A phenylalanine on one of the target's helices sits at the center of this site on 6,7-dimethyl-8-ribityllumazine synthase, from the Terrabacteria group. The binder is a 63-residue minibinder. All structures and effects on binding described here are computed, and none has been measured.

Target sequence: MTTFNGKINGNGLKIGIAVARFNAFVTQQLLTGAQESLVQHGVNETDIDVAWVPGAFEIPLTVQKMITTKRYDGVIALGAVIRGATAHFDYVCSGVTTGIATVSLATDTPIMFGVLTTDTIEQAMDRAGFKSGNKGADCAVSLLETLDVQRAILKADLA

Starting binder: DDEYRNLSLDALENLEEIYKYLKKRGNKKQQEKARRAVLVATGIDPDSKDFTVEGVVAWARSR

The two are predicted to dock like this:
């Protein structure tokens, strides 16, 4: 039995971040959390690129465009979609989730899903660094671990 | 600040709820940041008497 474990090590990595401007007060906190966590774990600030888009629905195509440049080892998607009175919330959440998963598999590139999909503003704030941690920071750690697991798998194949 | 200009009504309502959250839970730095965001978005200080639904709607229509 071979077990592949990843370390949280950002040395030498180039990271793309796509962040939605809608609900910017929340998404800026997610972005700050992600950036600080990446740097804390060894990613150079100059190796982190940030693309702002109008809303969560614009994230999947933007991430695909970023990955196509071949500059990034992995990508973080950040957004805040908060339920309103209509089914629009469900369609946006489904679309961004499916879009990100599709792009990740099609490009063979890890994309961390840091798009908050909550019923209330309080729930979103709680996950953006004001109570229950910061989802952006969690995405940074998860991305670095995932990248390292994938490198371990590929290295074993070459050996 | 430019990210708070020309917000939709839904986005303005969310920003106002964020300020209320931080008045209960945030430190002074967080509260001031949110206060400035509301001020930029509505043209009205959220701590003032002029911060009313009527005032915010009137401001939004004038921009």
């Amino acid at each position: 039995m071979t077990t592949f474990n990843g370390k949280i090590n950002g040395n030498g990595l180039k990271i793309g971040i796509a962040v939605a401007r809608f609900n910017a007060f929340v998404t800026q906190q997610l972005l700050t959390g992600a950036q600080e966590s990446l740097v804390q774990h060894g990613v150079n600030e100059t190796d982190i690129d940030v693309a702002w888009v109008p809303g969560a629905f614009e994230i999947p195509l933007t991430v695909q465009k970023m990955i196509t440049t071949k500059r990034y080892d992995g990508v973080i998607a950040l957004g805040a979609v908060i339920r309103g009175a209509t089914a629009h919330f469900d369609y946006v959440c489904s679309g961004v989730t499916t879009g990100i998963a599709t792009v990740s598999l099609a490009t063979d590139t890890p994309i961390m899903f840091g798009v908050l999909t909550t019923d209330t503003i309080e729930q979103a704030m709680d996950r953006a660094g004001f109570k229950s941690g910061n989802k952006g920071a969690d995405c940074a750690v998860s991305l670095l671990e995932t990248l390292d697991v994938q490198r371990a798998i590929l290295k074993a194949d070459l050996a | 600040d430019d990210e708070y200009r020309n917000l939709s009504l839904d986005a303005l309502e969310n920003l106002e709820e964020i300020y209320k959250y931080l008045k209960k839970r945030g430190n002074k730095k967080q509260q001031e940041k949110a206060r400035r965001a509301v001020l930029v978005a509505t043209g009205i200080d959220p701590d003032s008497k002029d911060f009313t639904v009527e005032g915010v709607v009137a401001w939004a229509r004038s921009r």

That phenylalanine is target F25. At the start it is surrounded by binder Y4 in the N-terminal loop, L15, I18 and L22 on helix 1, and K33 and A34 on helix 2. Helix 1 also meets the target's nonpolar I121, M125 and F130 and its charged E122, D126 and K131. Each design is made from the best one so far, called the template, and "position" always refers to the binder.

The first design has E to L at position 3, E to R at position 17 and Q to M at position 30. The old residues touch target R21 and A24, I121, and F130, respectively. The prediction flags this set as probably tighter than the start. Binder L3 adds target W52, R17 forms a salt bridge with target E122, and M30 adds target F25 and Q29. Better cover of the aromatic rings may explain the gain, though no substitution is tested alone. This becomes the template.

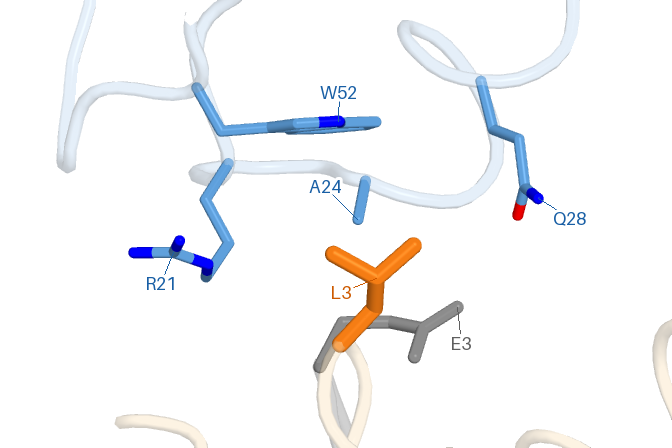
E to L at position 3, with the old side chain gray, the new one orange, and target R21, A24, Q28 and W52 blue. Only one of the repeated predictions is pictured each time, with dashes for its possible hydrogen bonds; the text goes by what most predictions agree on, which may be fewer bonds.

L to A at position 15 shortens a helix 1 side chain that rests on target F25. With this substitution, predicted binding holds steady. The alanine makes no lasting contact, and binder M30 leaves target Q29. The other residues around F25 probably compensate. The template keeps L15.

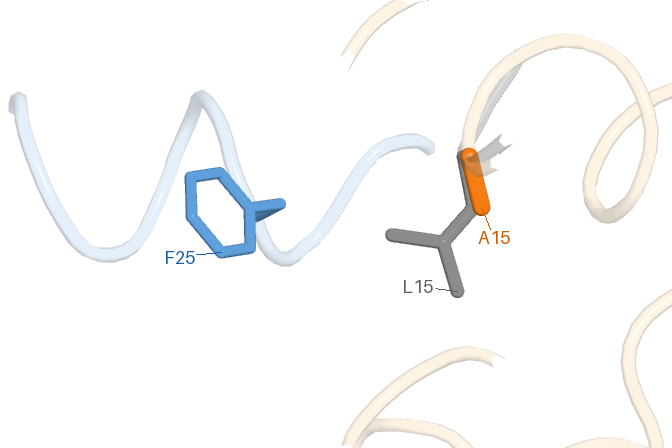
L to A at position 15, beside target F25.

R to Q at position 17 replaces the arginine that lies against target I121 and pairs with E122. In the model, the variant looks like neither a better nor a worse binder than the template. Glutamine keeps the I121 contact without the salt bridge, suggesting that the charge pair contributes little. Binder R17 stays.

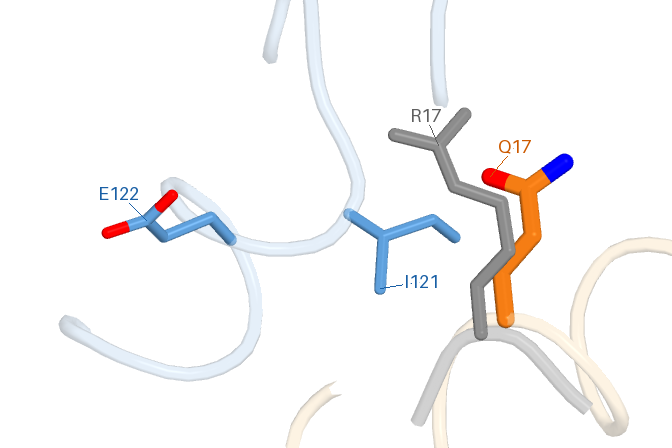
R to Q at position 17, with target I121 and E122.

R to Y at position 17 comes with L to T at position 22. The arginine meets target I121 and E122, and the leucine meets target F25, M125 and F130. Assessed against the target, the variant is predicted to bind far less strongly than the template and is dropped. Binder Y17 keeps both partners, hydrogen bonding to E122, but T22 retains only target F130, and binder N14 loses its hydrogen bond to target N23. A small polar residue in a nonpolar patch is the likelier cause.

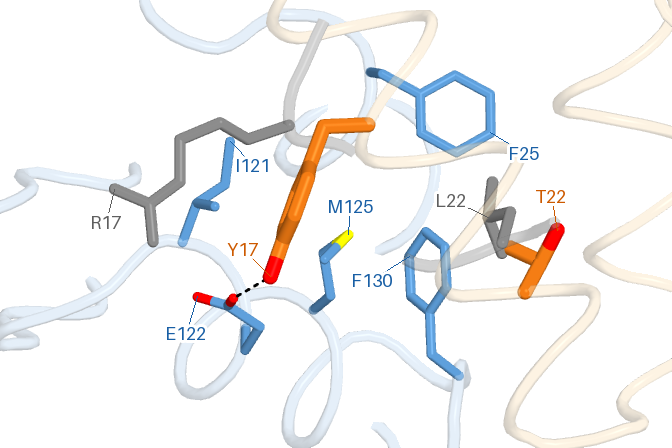
R to Y at position 17 and L to T at position 22, with target F25, I121, E122, M125 and F130.

R to L at position 25 changes a helix 1 arginine lying near the like charge of target K131. With leucine, computed binding comes out stronger than for the template. Binder L25 packs against K131, and binder N27 gains a hydrogen bond to the backbone of target F130. Relief of the repulsion felt in this arrangement plausibly helps. The substitution is carried forward.

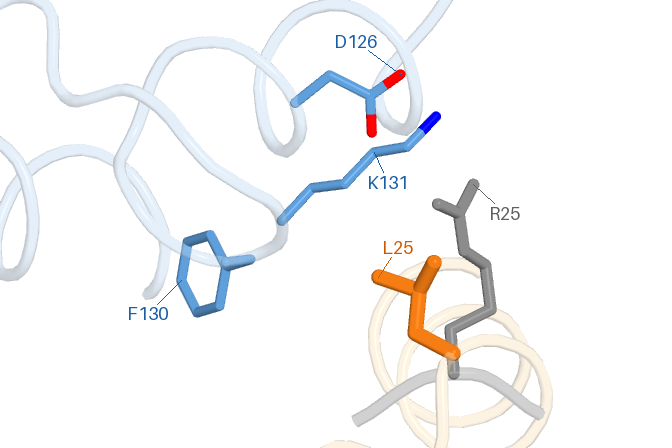
R to L at position 25, near target D126, F130 and K131.

Consider I to F at position 18 with A to L at position 37. The isoleucine touches target F25, I121 and M125, while the alanine touches F25 from helix 2. The pair is predicted to hurt binding badly and is not kept. Binder F18 trades target I121 for V26 and F130, and L37 stays on target F25, but binder L22 loses that ring. The added bulk may disturb an already close fit.

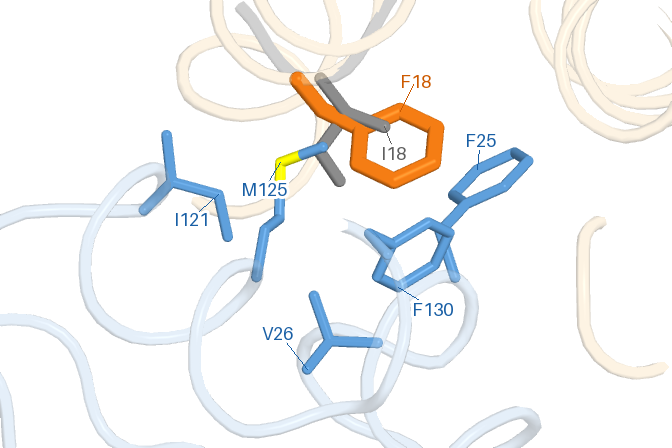
I to F at position 18, among target F25, V26, I121, M125 and F130.

The next design combines A to M at position 11, R to Y at position 17 and A to W at position 34. The old residues meet target F22, I121 and E122, and F25, respectively. It is flagged in the prediction as probably far looser than the template, which stands. The binder cannot be placed reliably, so no contacts explain the result. One possibility is that the alanine sites lack room for large side chains.

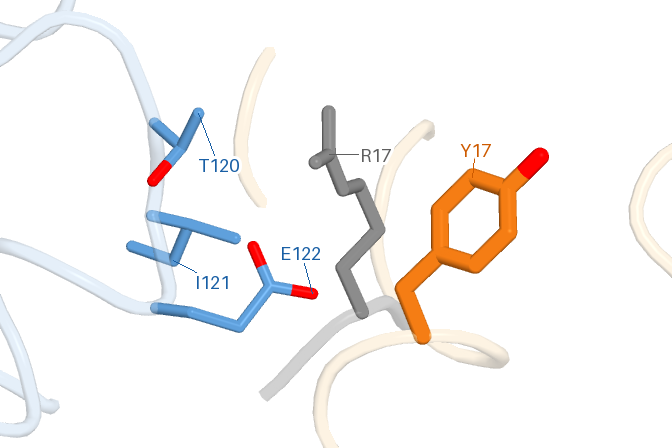
R to Y at position 17, with target T120, I121 and E122.

D to E at position 10 and K to E at position 23 both fall on helix 1. The aspartate only grazes target F22, and the lysine has no regular partner on the target. With these substitutions, predicted binding improves. Binder E10 settles against F22, E23 stays out of contact, and Y4 gains a hydrogen bond to target Q28. Glutamate's longer reach may help, as may the change in overall charge. Both enter the template.

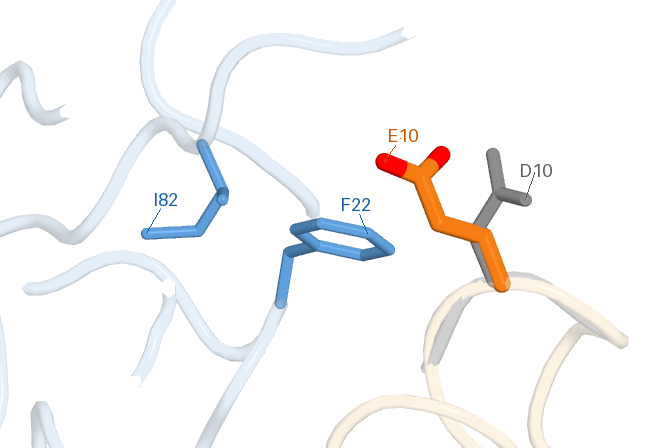
D to E at position 10, with target F22 and I82.

I to V at position 18 trims one carbon from the side chain between target F25, I121 and M125. The modeled variant looks about as good a binder as the template. Valine gives up I121 but holds F25 and M125, which seems sufficient here. The template retains I18.

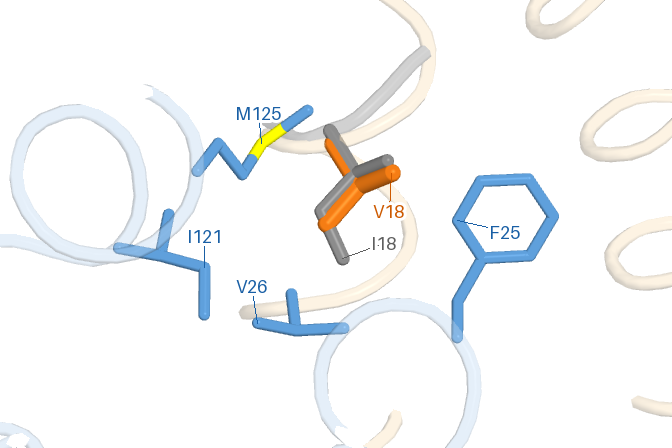
I to V at position 18, among target F25, V26, I121 and M125.

L to R at position 25 is paired with T to V at position 42. The leucine leans on target K131, while the threonine, on helix 2, makes no lasting contact. When binding is assessed, the variant is predicted to hold the target more strongly than the template, and it takes over that role. This time binder R25 forms a salt bridge with target D126 instead of sitting near K131, so arginine's value probably depends on which neighbor it faces. Binder Y4 moves its hydrogen bond from target Q28 to the F25 backbone. Binder V42 is off the interface, but an indirect contribution cannot be excluded.

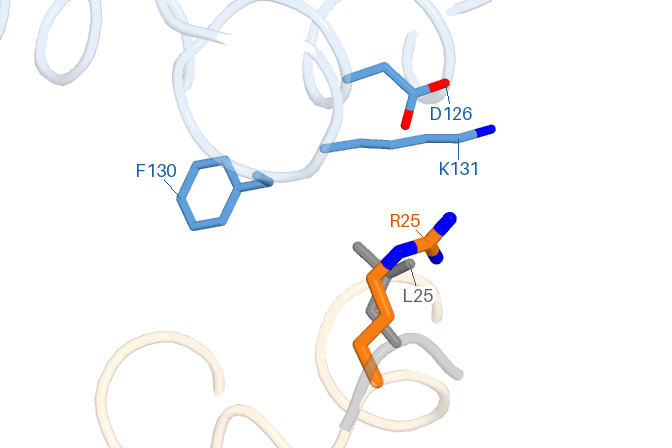
L to R at position 25, near target D126, F130 and K131.

Y to E at position 4 comes with L to F at position 22. The tyrosine covers target A24 and F25 and bonds to the F25 backbone, and the leucine touches target F25, M125 and F130. Computed binding comes out much weaker than for the template, and neither is kept. Binder E4 keeps the hydrogen bond and A24 but no longer packs against F25, while the new phenylalanine has the leucine's partners. Lost aromatic packing, crowding or both could be responsible.

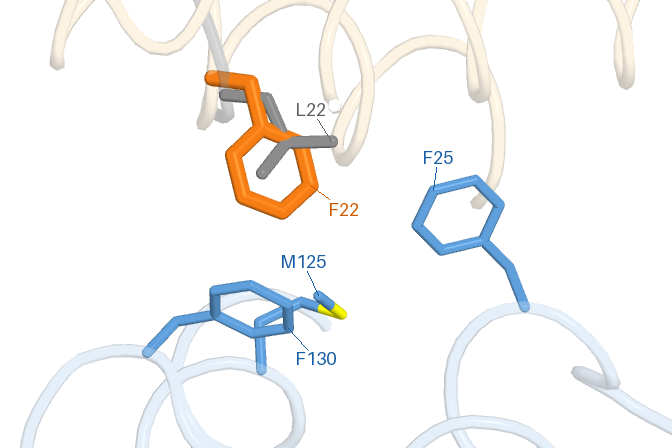
L to F at position 22, against target F25, M125 and F130.

Now take L to E at position 3, again with L to F at position 22. The first leucine touches target R21, A24 and W52, and the second target F25, M125 and F130. The combination is expected to hurt binding greatly, leaving the template unchanged. Binder E3 holds only target A24, and position 22 again keeps its partners. Uncovering W52 may be costly, although the phenylalanine shared with the previous design is also suspect.

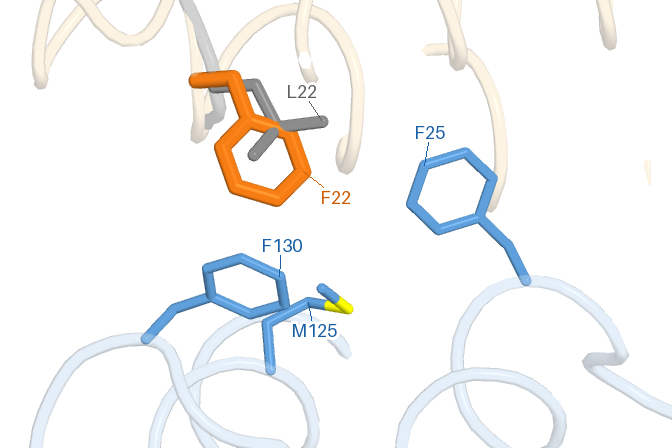
L to F at position 22, with target F25, M125 and F130.

L to Q at position 15 and A to E at position 34 alter residues that face target F25 from different helices. The prediction flags this design as probably much looser than the template, and it is set aside. No dependable bound arrangement emerges, so its contacts are unknown. Burying polar or charged groups against a phenyl ring would plausibly be unfavorable.

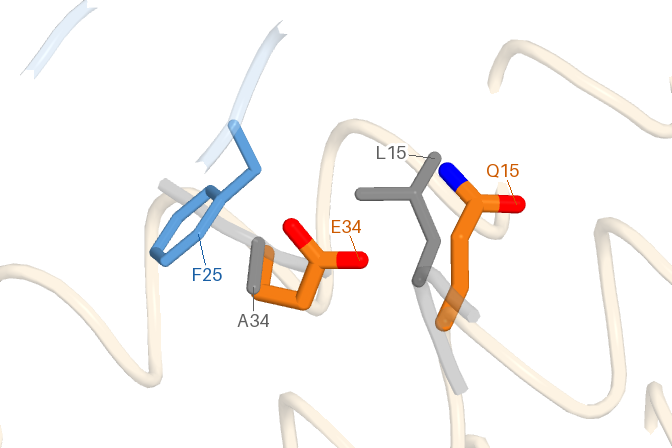
A to E at position 34 and L to Q at position 15, around target F25.

L to W at position 3 enlarges the loop residue on target R21, A24 and W52. With tryptophan, predicted binding weakens. It keeps those partners and adds target Q28, but binder Y4 loses its bond to the target backbone and binder A11 leaves target F22. The large ring may shift the loop out of place. Binder L3 stays.

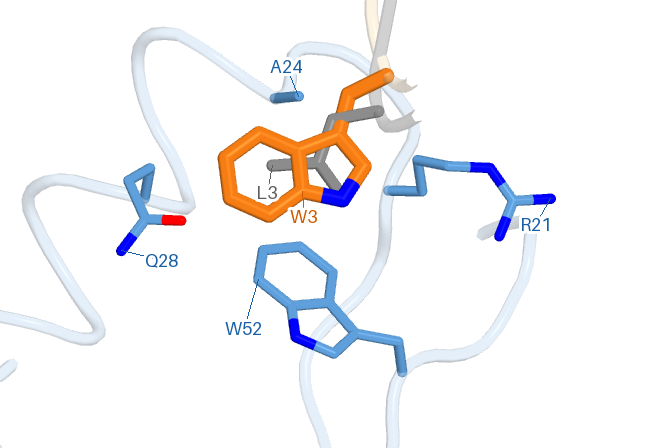
L to W at position 3, with target R21, A24, Q28 and W52.

L to E at position 3 is combined with A to W at position 11. The leucine lies on target R21, A24 and W52, and the alanine on target F22. The modeled variant looks like a far worse binder than the template and is dropped. Binder E3 only brushes target R21 and A24, and W11 hardly meets target F22 and N23. This end of the binder seems to sit less closely, through either substitution or both.

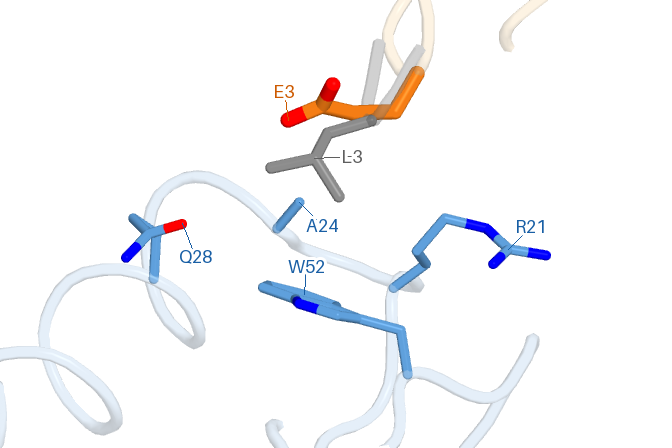
L to E at position 3, with target R21, A24, Q28 and W52.

Y to M at position 21 accompanies M to I at position 30. The tyrosine lies across target E122, M125 and F130 and hydrogen bonds to D126, while the methionine touches target F25 and F130. On assessment, the variant is predicted to bind far less strongly than the template, which stands. Binder M21 loses target F130 and D126, and binder L22 also leaves F130, whereas I30 keeps the same partners. A poorer hold around F130 and D126 is a likely cause.

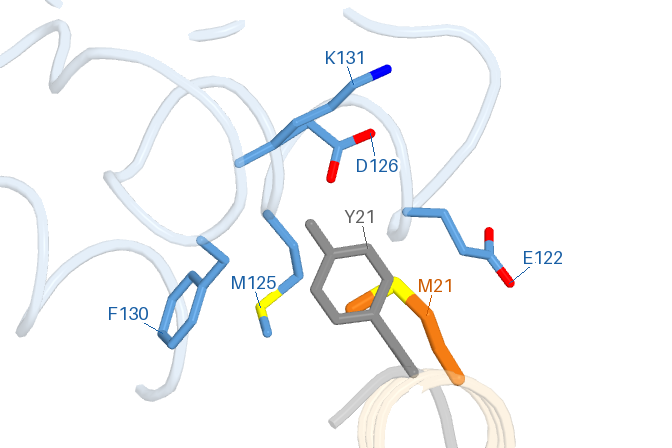
Y to M at position 21, with target E122, M125, D126, F130 and K131.

Y to D at position 21 changes only that tyrosine, with its contacts to target E122, M125, D126 and F130. With aspartate, computed binding comes out weaker than for the template. Binder D21 still touches target E122 and M125, but misses the others and puts a negative charge beside E122. Tyrosine's ring and hydroxyl appear to suit this partly nonpolar, partly acidic surface, and it is retained.

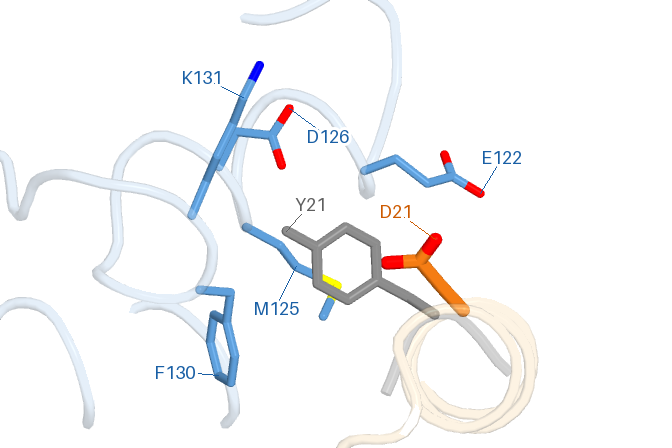
Y to D at position 21, with target E122, M125, D126, F130 and K131.

Consider L to V at position 15 with I to V at position 18. Both old residues touch target F25, and the isoleucine also reaches target I121 and M125. The pair is predicted to hurt binding and is not adopted. Binder V15 falls out of contact, V18 loses target I121, and A11 leaves target F22. Shortening either position was tolerated in earlier templates, so trimming both may remove too much packing. Valine's low helix propensity could add to the cost.

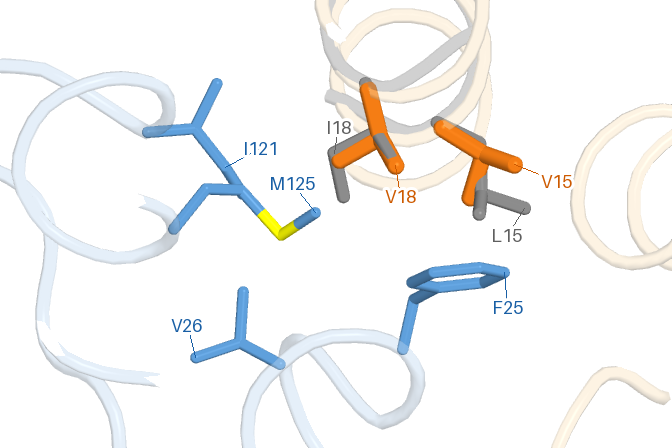
I to V at position 18 and L to V at position 15, with target F25, V26, I121 and M125.

The best design overall is: DDLYRNLSLEALENLERIYKYLEKRGNKKMQEKARRAVLVAVGIDPDSKDFTVEGVVAWARSR

It differs from the start by L3, E10, R17, E23, M30 and V42, with position 25 back at arginine. Its interface is modeled with confidence, and it is predicted to bind far better than the starting binder.

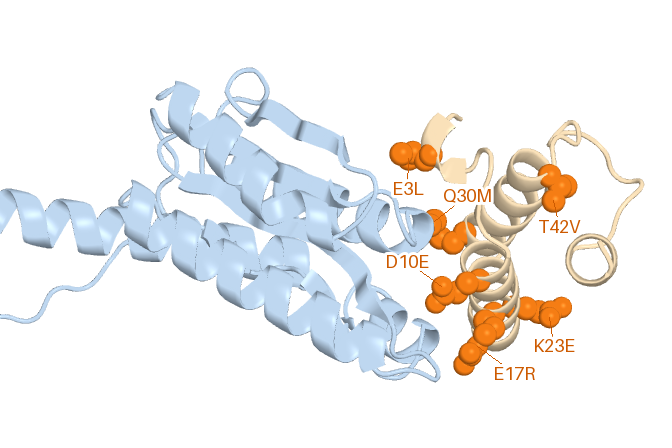
The final complex, with the target pale blue, the binder pale orange and side chains that differ from the start as orange spheres.

The predictions favor a close, largely nonpolar enclosure of target F25, built from binder Y4, L15, I18, L22, M30, K33 and a small A34, with I18 and L22 extending to target M125. They favor leucine at position 3 against target W52, and tyrosine at position 21 to reach both target F130 and D126. Binder E10 and a small A11 cover target F22, while N14, never varied, hydrogen bonds to target N23. At the charged edge, position 17 accepts arginine or glutamine, and arginine at position 25 appears suitable when it pairs with target D126 and avoids K131.

The predictions disfavor tryptophan at position 3 and aspartate at position 21. On the less direct evidence of combined substitutions, they also argue against acidic residues at positions 3, 4 and 34, large aromatics at positions 11, 18, 22 and 34, threonine at position 22, and shortening positions 15 and 18 together.